# Fitting a helical minibinder to a CdiI domain

The surface this binder covers is a stretch of β-strands bordered by loops, with exposed aromatic side chains and a scattering of acidic ones. It belongs to a CdiI C-terminal domain-containing protein from a Streptomycetaceae bacterium. The binder is a helical minibinder of 90 residues.

Target sequence: MRFNIKFTGETAEDDDLVAVGEITLGEDWERFHAPIDYWSTRDYEQSWRIALNRLVDGEEVSCLITSMFEAKYSNFLTIWPLYRIGNQVHVQNELLFPEDLDKPFNASEPWLSVGPRETVSDDGRPISEWVVSLDEVRRFLEGRDADPKS

Starting binder sequence: MRELEEIIALLEEALRRGAEDGKERKVEISFAIERALEVLVRSSPGNDEVRRALRRYVRRNGRRSTYDKEDIRELIKLLKLVIRIDFDDE

The predicted pose of the binder on its target:
């Protein structure tokens, strides 16, 4: 599939409380570490499903979380902002520092902490971005609904 | 700090090897960068300039296969500063 996000079933080499995941974005893929001592893999998957359904339902901004901690144990989260533009979804990768937010971070609505889409950083250099189709996101969601929830 | 020196060694090797690395090497480099970010955040609590630099780094280097070598060099410099501070404090 040209869009996918999943856990591999592996844990980190020296920490069985860190799950290894993979996000597929067209021809590209990236691996990530997701701590699972606060959120389980199922909590991450539920959050991903909710965030992606927002885009299918017509919202223009959403957000995937791949690193979630209790606020007192971490100074940052790893997120993947999602920007719907027509029938395409633009995906970025970002660190989110909760102490820099005007309002406390809300894990149930992470998209509230996502700013407007930018394509150039503050020093004039390009921001990395992937593009997938909204249909690819729909197909991912249909496969997940057939297995774990319906 | 021996962990920091291991991370620096992995990043310096990434600079030498270039972009032809295979999938397993790409994953190894990606995890070394994640670890470097974690160490830098922990070692610089409340430092706005470090947080901005790390945010900029991640936003620009999401595609691991096209790592910007200058950004990797910047990470190495930041890590070496952390080692120097820890050595002086301990």
């Amino acid at each position: 599939m040209r869009f996918n996000i999943k856990f591999t079933g592996e844990t980190a080499e020296d920490d069985d409380l860190v799950a290894v995941g993979e996000i597929t974005l067209g021809e590209d893929w990236e691996r990530f570490h997701a701590p699972i001592d606060y959120w389980s893999t199922r909590d991450y998957e539920q959050s991903w499903r909710i965030a992606l359904n927002r885009l299918v339902d017509g919202e223009e901004v959403s957000c995937l979380i791949t690193s979630m901690f209790e606020a007192k144990y971490s100074n940052f989260l790893t997120i993947w902002p999602l920007y719907r533009i027509g029938n395409q979804v633009h995906v970025q990768n970002e660190l989110l520092f909760p102490e820099d937010l005007d309002k406390p971070f809300n894990a149930s609505e992470p998209w509230l902490s996502v700013g407007p889409r930018e394509t150039v950083s503050d020093d004039g250099r390009p921001i990395s971005e992937w593009v997938v189709s909204l249909d690819e996101v729909r197909r991912f969601l249909e496969g997940r609904d057939a297995d774990p929830k319906s | 700090m021996r962990e920091l020196e291991e991370i620096i060694a992995l990043l310096e090797e990434a600079l030498r090897r270039g972009a032809e690395d295979g999938k397993e090497r790409k994953v190894e480099i990606s995890f070394a960068i994640e670890r470097a970010l974690e160490v830098l955040v922990r070692s610089s609590p409340g430092n706005d300039e470090v947080r901005r630099a790390l945010r900029r780094y991640v936003r620009r280097n999401g595609r691991r296969s096209t790592y910007d070598k200058e950004d990797i060099r910047e990470l190495i410099k930041l890590l070496k500063l952390v080692i120097r501070i820890d050595f002086d404090d301990e």

Every structure and outcome here is a prediction, and none rests on measured binding. Each variant adds mutations to the best design so far and is compared with it. Mutations are always in the binder.

## Helices 2 and 3 on the target's strands

Glu34→Leu + Arg55→His ranks worse than the starting design, which stays in place. On helix 2, leucine still packs on the target's His33 but cannot hydrogen-bond to it as glutamate does. On helix 3, Arg55 lies against the target's Phe97 and forms a salt bridge with its Asp100, whereas histidine hydrogen-bonds to its Glu94. The binder's Gly62 also loses a backbone hydrogen bond to target Ser128. These losses may outweigh the gains here, but neither mutation can be blamed alone.

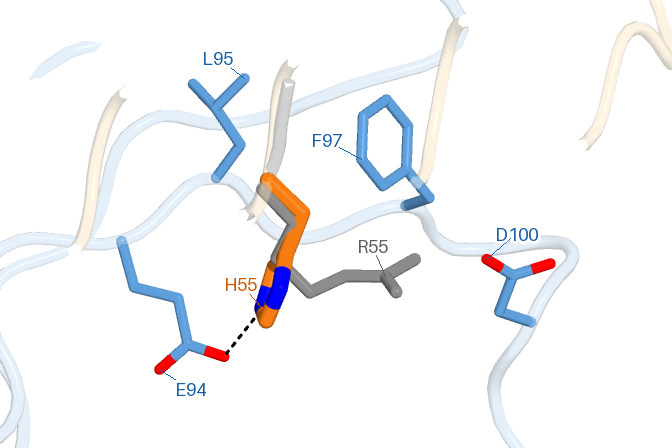
Arg55→His beside target Glu94, Leu95, Phe97 and Asp100, with the old side chain in gray, the new one in orange and target residues in blue. These views use one predicted model apiece and draw its polar contacts as dashes; the text counts only contacts that most of the models share.

With Val41→Ala + Leu54→Ile, the ranking hardly moves, and the pair is not kept. Alanine, on helix 2, still packs on the target's Phe76 and Phe97 and gains a backbone hydrogen bond to its Asn75. Isoleucine, on helix 3, reaches target Phe97, where leucine only grazes target Leu95. Helix 2 meanwhile loses contacts with the target's Arg31 and His33, so the changes may cancel.

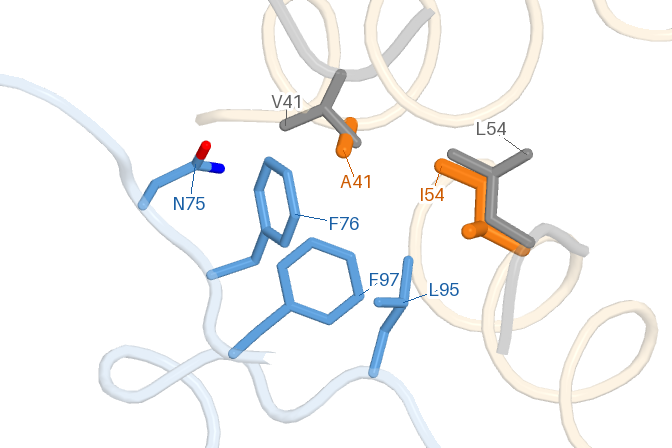
Val41→Ala and Leu54→Ile with target Asn75, Phe76, Leu95 and Phe97.

Arg59→Ile + Arg60→Ala is predicted to diminish binding sharply and is discarded. At the end of helix 3, Arg59 packs on the target's Glu94 and Ile127 and pairs with its Glu118. Arg60 pairs with target Asp123, and both arginines hydrogen-bond to target Ser128 through the backbone. The variant has no reliable placement on the target, perhaps because two short, neutral side chains cannot hold this acidic region.

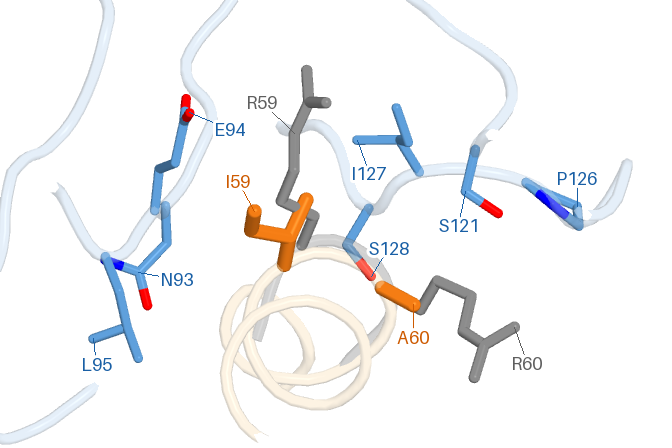
Arg59→Ile and Arg60→Ala, laid onto the earlier design's pose, near target Glu94, Ser121, Ile127 and Ser128.

## The Asn75 loop, the His33 strand and their surroundings

Gly46→Leu + Arg56→Tyr comes out ahead in the prediction and becomes the best design so far. Gly46, in the loop after helix 2, hardly reaches the target, but leucine packs on the target's Asn75. Nearby, binder Leu40 gains contacts with the target's Asn75 and Phe76, and binder Val41 with its Phe69. On helix 3, tyrosine trades a salt bridge with target Asp122 for packing on target Ser121. A closer fit around Asn75 is a plausible source of the gain.

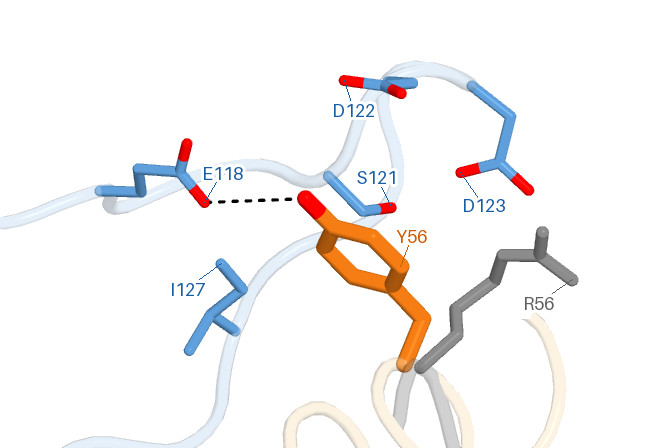
Arg56→Tyr among target Glu118, Ser121, Asp122, Asp123 and Ile127.

Glu34→Leu + Val41→Ala outperforms that design in silico, and both mutations are carried forward. Leu34 gives up the hydrogen bond to the target's His33 but packs on both that ring and target Arg31, whose long stem suits a nonpolar partner. Ala41 keeps valine's contacts with the target's Phe69, Asn75 and Phe76. Elsewhere, binder Arg35 pairs with target Asp14, and binder Leu46 adds a backbone hydrogen bond to Asn75. Each mutation has already appeared in a variant that brought no gain, so their value seems to depend on the residues around them.

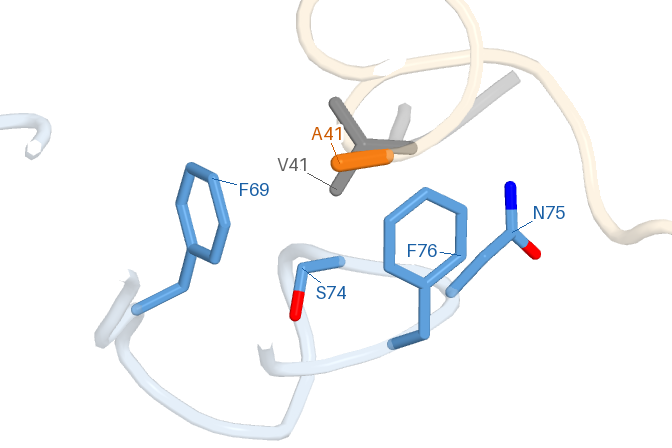
Val41→Ala against target Phe69, Ser74, Asn75 and Phe76.

Arg51→Lys + Tyr56→Arg leaves predicted affinity about level and is not adopted. Early in helix 3, lysine keeps contact with the target's Phe97 and Asp100 but loses the salt bridge to its Glu99. The restored Arg56 pairs with target Asp122 again, and binder Arg60 with target Asp123. This hints that tyrosine is not essential, although the two mutations could offset each other.

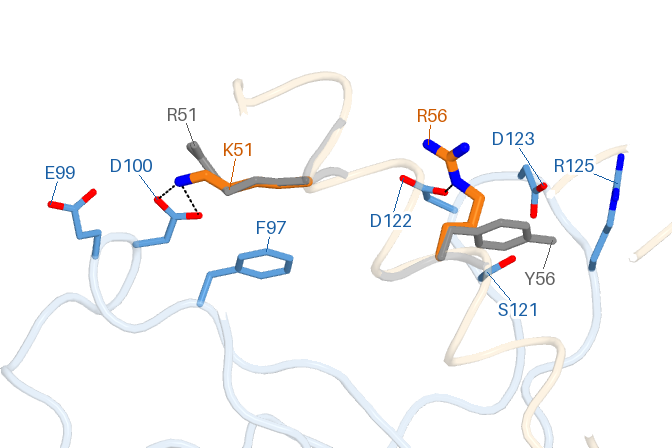
Arg51→Lys and Tyr56→Arg with target Phe97, Glu99, Asp100, Ser121, Asp122 and Asp123.

Glu38→Ile + Arg55→His is predicted to boost binding, giving a new best design so far. On helix 2, isoleucine exchanges a hydrogen bond to the target's His33 for packing across His33 and Pro35, two rings that suit a hydrophobic side chain. Arg55 by now makes only glancing contact, so unlike in the first variant it has no salt bridge to lose. Histidine hydrogen-bonds to target Glu94 and packs on target Phe97. The binder's Arg42 also gains a salt bridge with target Asp15, and its Arg59 a hydrogen bond to target Gln92. Either mutation could be responsible.

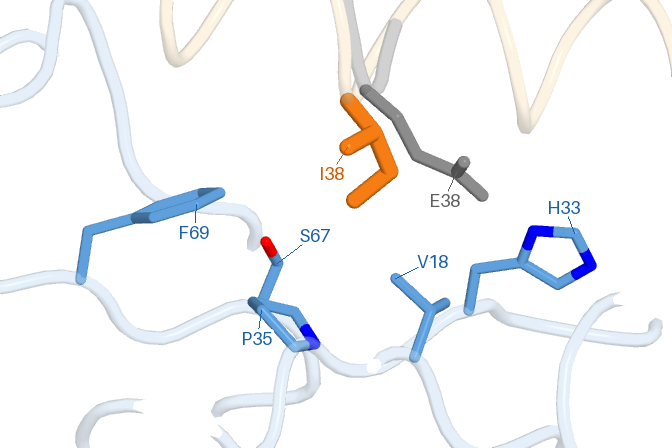
Glu38→Ile beside target Val18, His33, Pro35, Ser67 and Phe69.

## Helix 3 and the loop that follows it

Arg51→Lys + Asn61→Lys underperforms in silico and is set aside. Lys51 again misses the target's Glu99. Lys61, just beyond helix 3, hydrogen-bonds to target Asn93, whereas asparagine merely brushes target Ser128. However, binder Arg59 loses its bond to target Gln92, Arg63 its packing on target Trp130, and Arg64 its bond to the backbone of target Arg31. Since Lys51 also occurs in a neutral variant, disturbance of this loop may be the likelier cause.

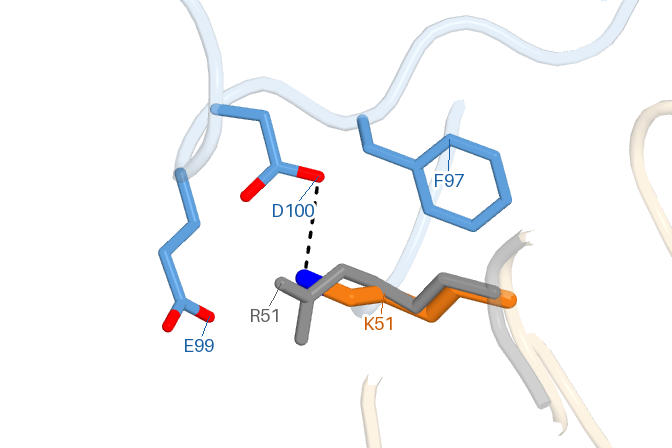
Arg51→Lys facing target Phe97, Glu99 and Asp100.

For Gly62→Leu + Ile83→Val, predicted affinity is far lower, and the pair is dropped. Gly62 makes a backbone hydrogen bond to the target's Ser128, while Ile83, on helix 4, has no consistent target contact. The variant cannot be placed on the target with confidence. Glycine fits tight spaces and allows backbone angles that leucine disfavors, so this loop may need it. An effect of Val83 on the binder's own fold is not excluded.

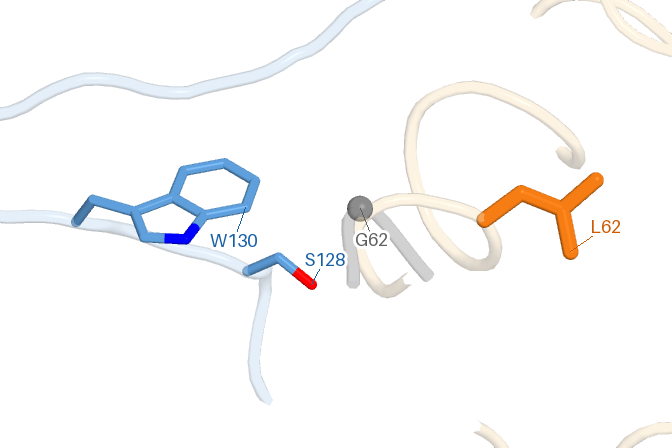
Gly62→Leu, laid onto the earlier design's pose, next to target Ser128 and Trp130.

His55→Arg + Arg63→Ser comes out far behind in the prediction and is not kept. Arginine at 55 swaps the bond to the target's Glu94 for a salt bridge with its Asp100. In the loop, Arg63 pairs with target Asp28, hydrogen-bonds to the backbone of target Glu129 and lies on target Trp130. Serine still touches Trp130 and bonds to target Ser128, but it is short and uncharged. The binder's Leu34 and Ile38 also lose some packing. Although binder Lys23 takes up Asp28, it apparently does not compensate.

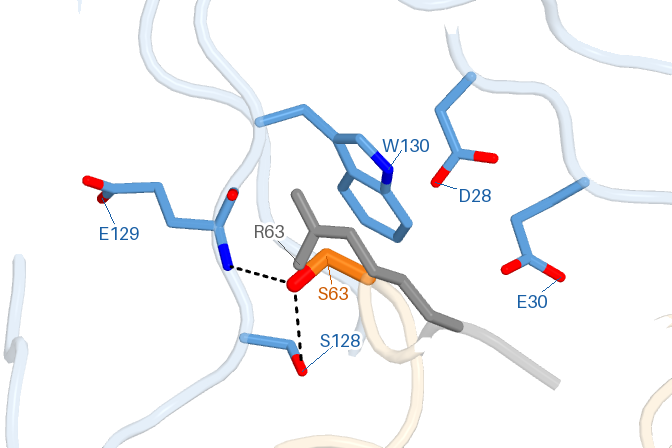
Arg63→Ser among target Asp28, Glu30, Ser128, Glu129 and Trp130.

Leu37→Lys + Arg59→Ala ranks worse, so the best design so far stands. On helix 2, Leu37 packs on the target's Phe76, which lysine scarcely reaches. Ala59 retains none of arginine's contacts with the target's Gln92, Glu94, Glu118, Ile127 and Ser128. The binder shifts position, and its Ser43 and Ser44 lose their hydrogen bonds to target Asn75. Putting a charge beside an aromatic patch and removing a well-connected arginine could both contribute.

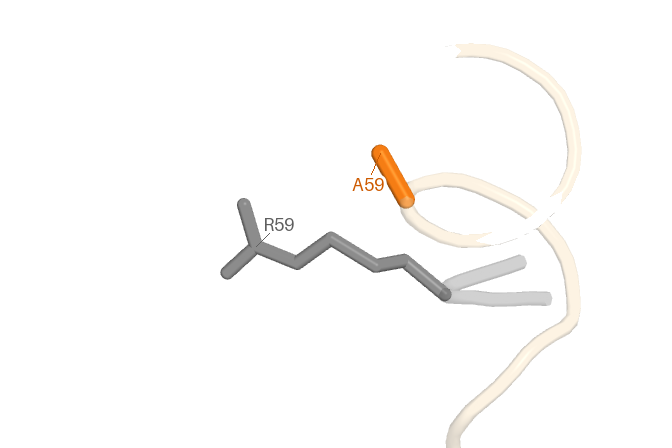
Arg59→Ala with the old binder laid onto the new pose, where no target residue is close enough to be drawn.

## Contacts around the rim

Leu10→Arg + Ser43→Ala makes no clear difference to predicted binding and is not taken forward. Position 10, on helix 1, has no lasting target contact with either residue. In the loop after helix 2, alanine loses serine's side-chain hydrogen bond to the target's Asn75 but keeps the backbone one. The hydroxyl therefore appears dispensable.

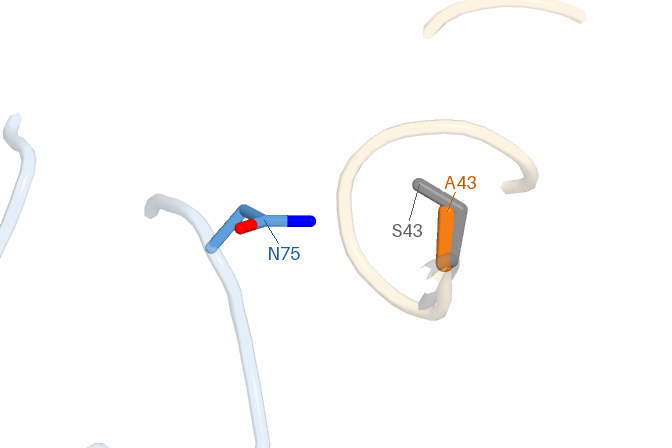
Ser43→Ala beside target Asn75.

Predicted affinity falls steeply with Leu40→Met + Arg63→Ala, which is discarded. Leu40, on helix 2, packs on the target's Phe76 and makes a backbone hydrogen bond to its Asn75. Methionine holds neither contact, and binder Ala41 loses its bond to Asn75 too. Ala63 still touches the target's Ser128, Glu129 and Trp130 but has no charge for its Asp28. Both replacements of Arg63 accompany large losses, which suggests that it matters, though neither is tested alone.

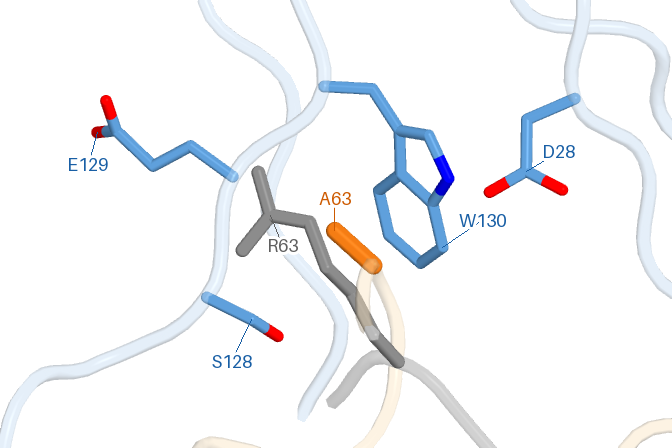
Arg63→Ala, with the old binder laid onto the new pose, near target Asp28, Ser128, Glu129 and Trp130.

Phe31→Asn + Leu79→Met performs about equally in silico, and the design is left unchanged. On helix 2, the binder's Phe31 packs on the target's Arg31, while asparagine hydrogen-bonds to it. Position 79, on helix 4, makes no steady contact before or after. Binder Ile38 and Leu54 lose some packing without evident cost. An arginine offers both a nonpolar stem and a polar tip, which may be why either partner serves.

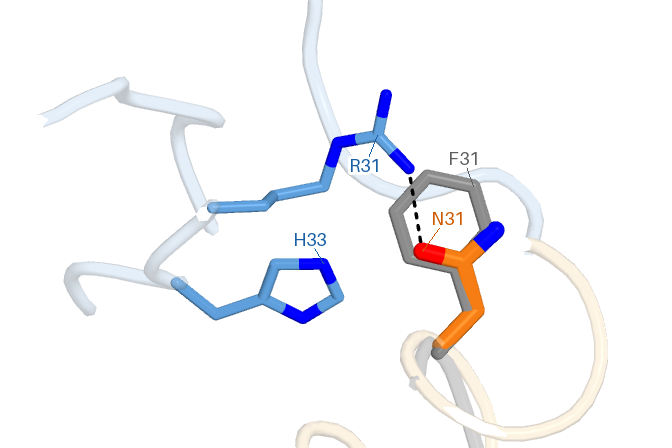
Phe31→Asn next to target Arg31 and His33.

His55→Arg + Arg60→Val ranks about the same and is not retained. Arg55 again trades the target's Glu94 for its Asp100 while staying on its Phe97. Val60 keeps the backbone hydrogen bond to target Ser128 and the packing on target Arg125, and removes a positive charge from beside that arginine. Unless the effects cancel, both positions are tolerant. That points toward positions 59 and 63 in the large losses seen when 60 and 55 were changed alongside them.

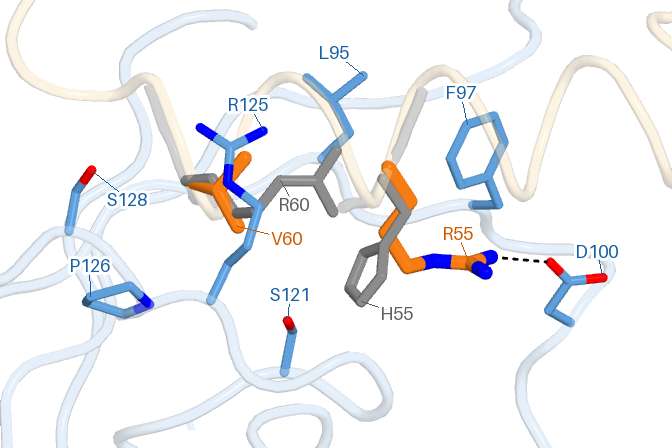
His55→Arg and Arg60→Val with target Leu95, Phe97, Asp100, Arg125 and Ser128.

Arg59→His + Ser65→Ile underperforms by a wide margin in silico and is dropped. Histidine still packs on the target's Glu94 and Ile127, but the salt bridge with its Glu118 and the hydrogen bonds to its Gln92 and Ser128 are gone. In the loop, Ser65 barely meets target Glu30, and isoleucine has no steady contact. Binder His55 and Arg64 also lose hydrogen bonds. Every variant replacing Arg59 falls behind, consistent with a need for its reach and charge, though each carries a second mutation.

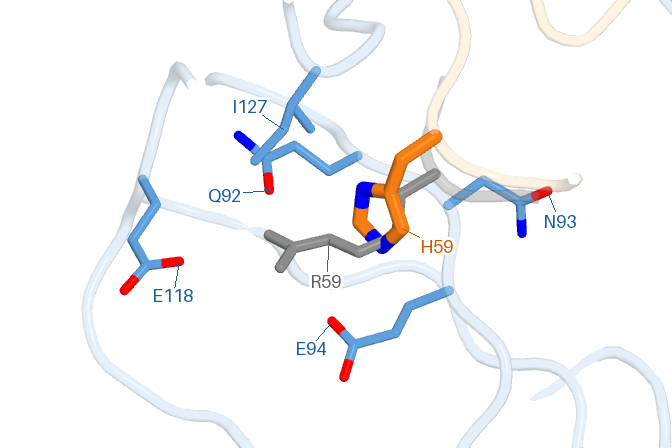
Arg59→His among target Gln92, Asn93, Glu94, Glu118 and Ile127.

## The assembled interface

The best design overall carries Glu34→Leu + Glu38→Ile + Val41→Ala + Gly46→Leu + Arg55→His + Arg56→Tyr. It ranks far better than the starting design, and its interface is predicted with confidence.

Final binder sequence: MRELEEIIALLEEALRRGAEDGKERKVEISFAILRALIVLARSSPLNDEVRRALHYYVRRNGRRSTYDKEDIRELIKLLKLVIRIDFDDE

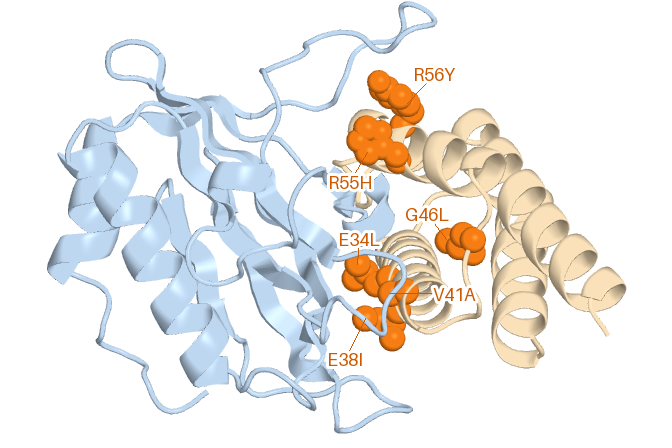
The whole final complex, with the target in pale blue, the binder in pale orange and the side chains that differ from the start as orange spheres.

Along helix 2 and its following loop, the predictions favor nonpolar side chains. The binder's Leu34 and Ile38 cover the target from Arg31 to Pro35. Binder Leu37, Leu40, Ala41 and Leu46 gather around target Phe76, while backbone hydrogen bonds hold target Asn75.

At the end of helix 3, they favor long, positive side chains with a glycine between them: binder Arg59 for target Glu118, Gly62 against target Ser128, and Arg63 for target Asp28 and Trp130. Binder positions 31, 43, 55, 56 and 60 appear more forgiving, and arginine at 51 bridges both Glu99 and Asp100 of the target, where lysine reaches only Asp100.

With the caution that every mutation was tested in a pair, the predictions argue against shortening Arg59 or Arg63, adding bulk at Gly62, or disturbing the leucines that pack on the target's Phe76.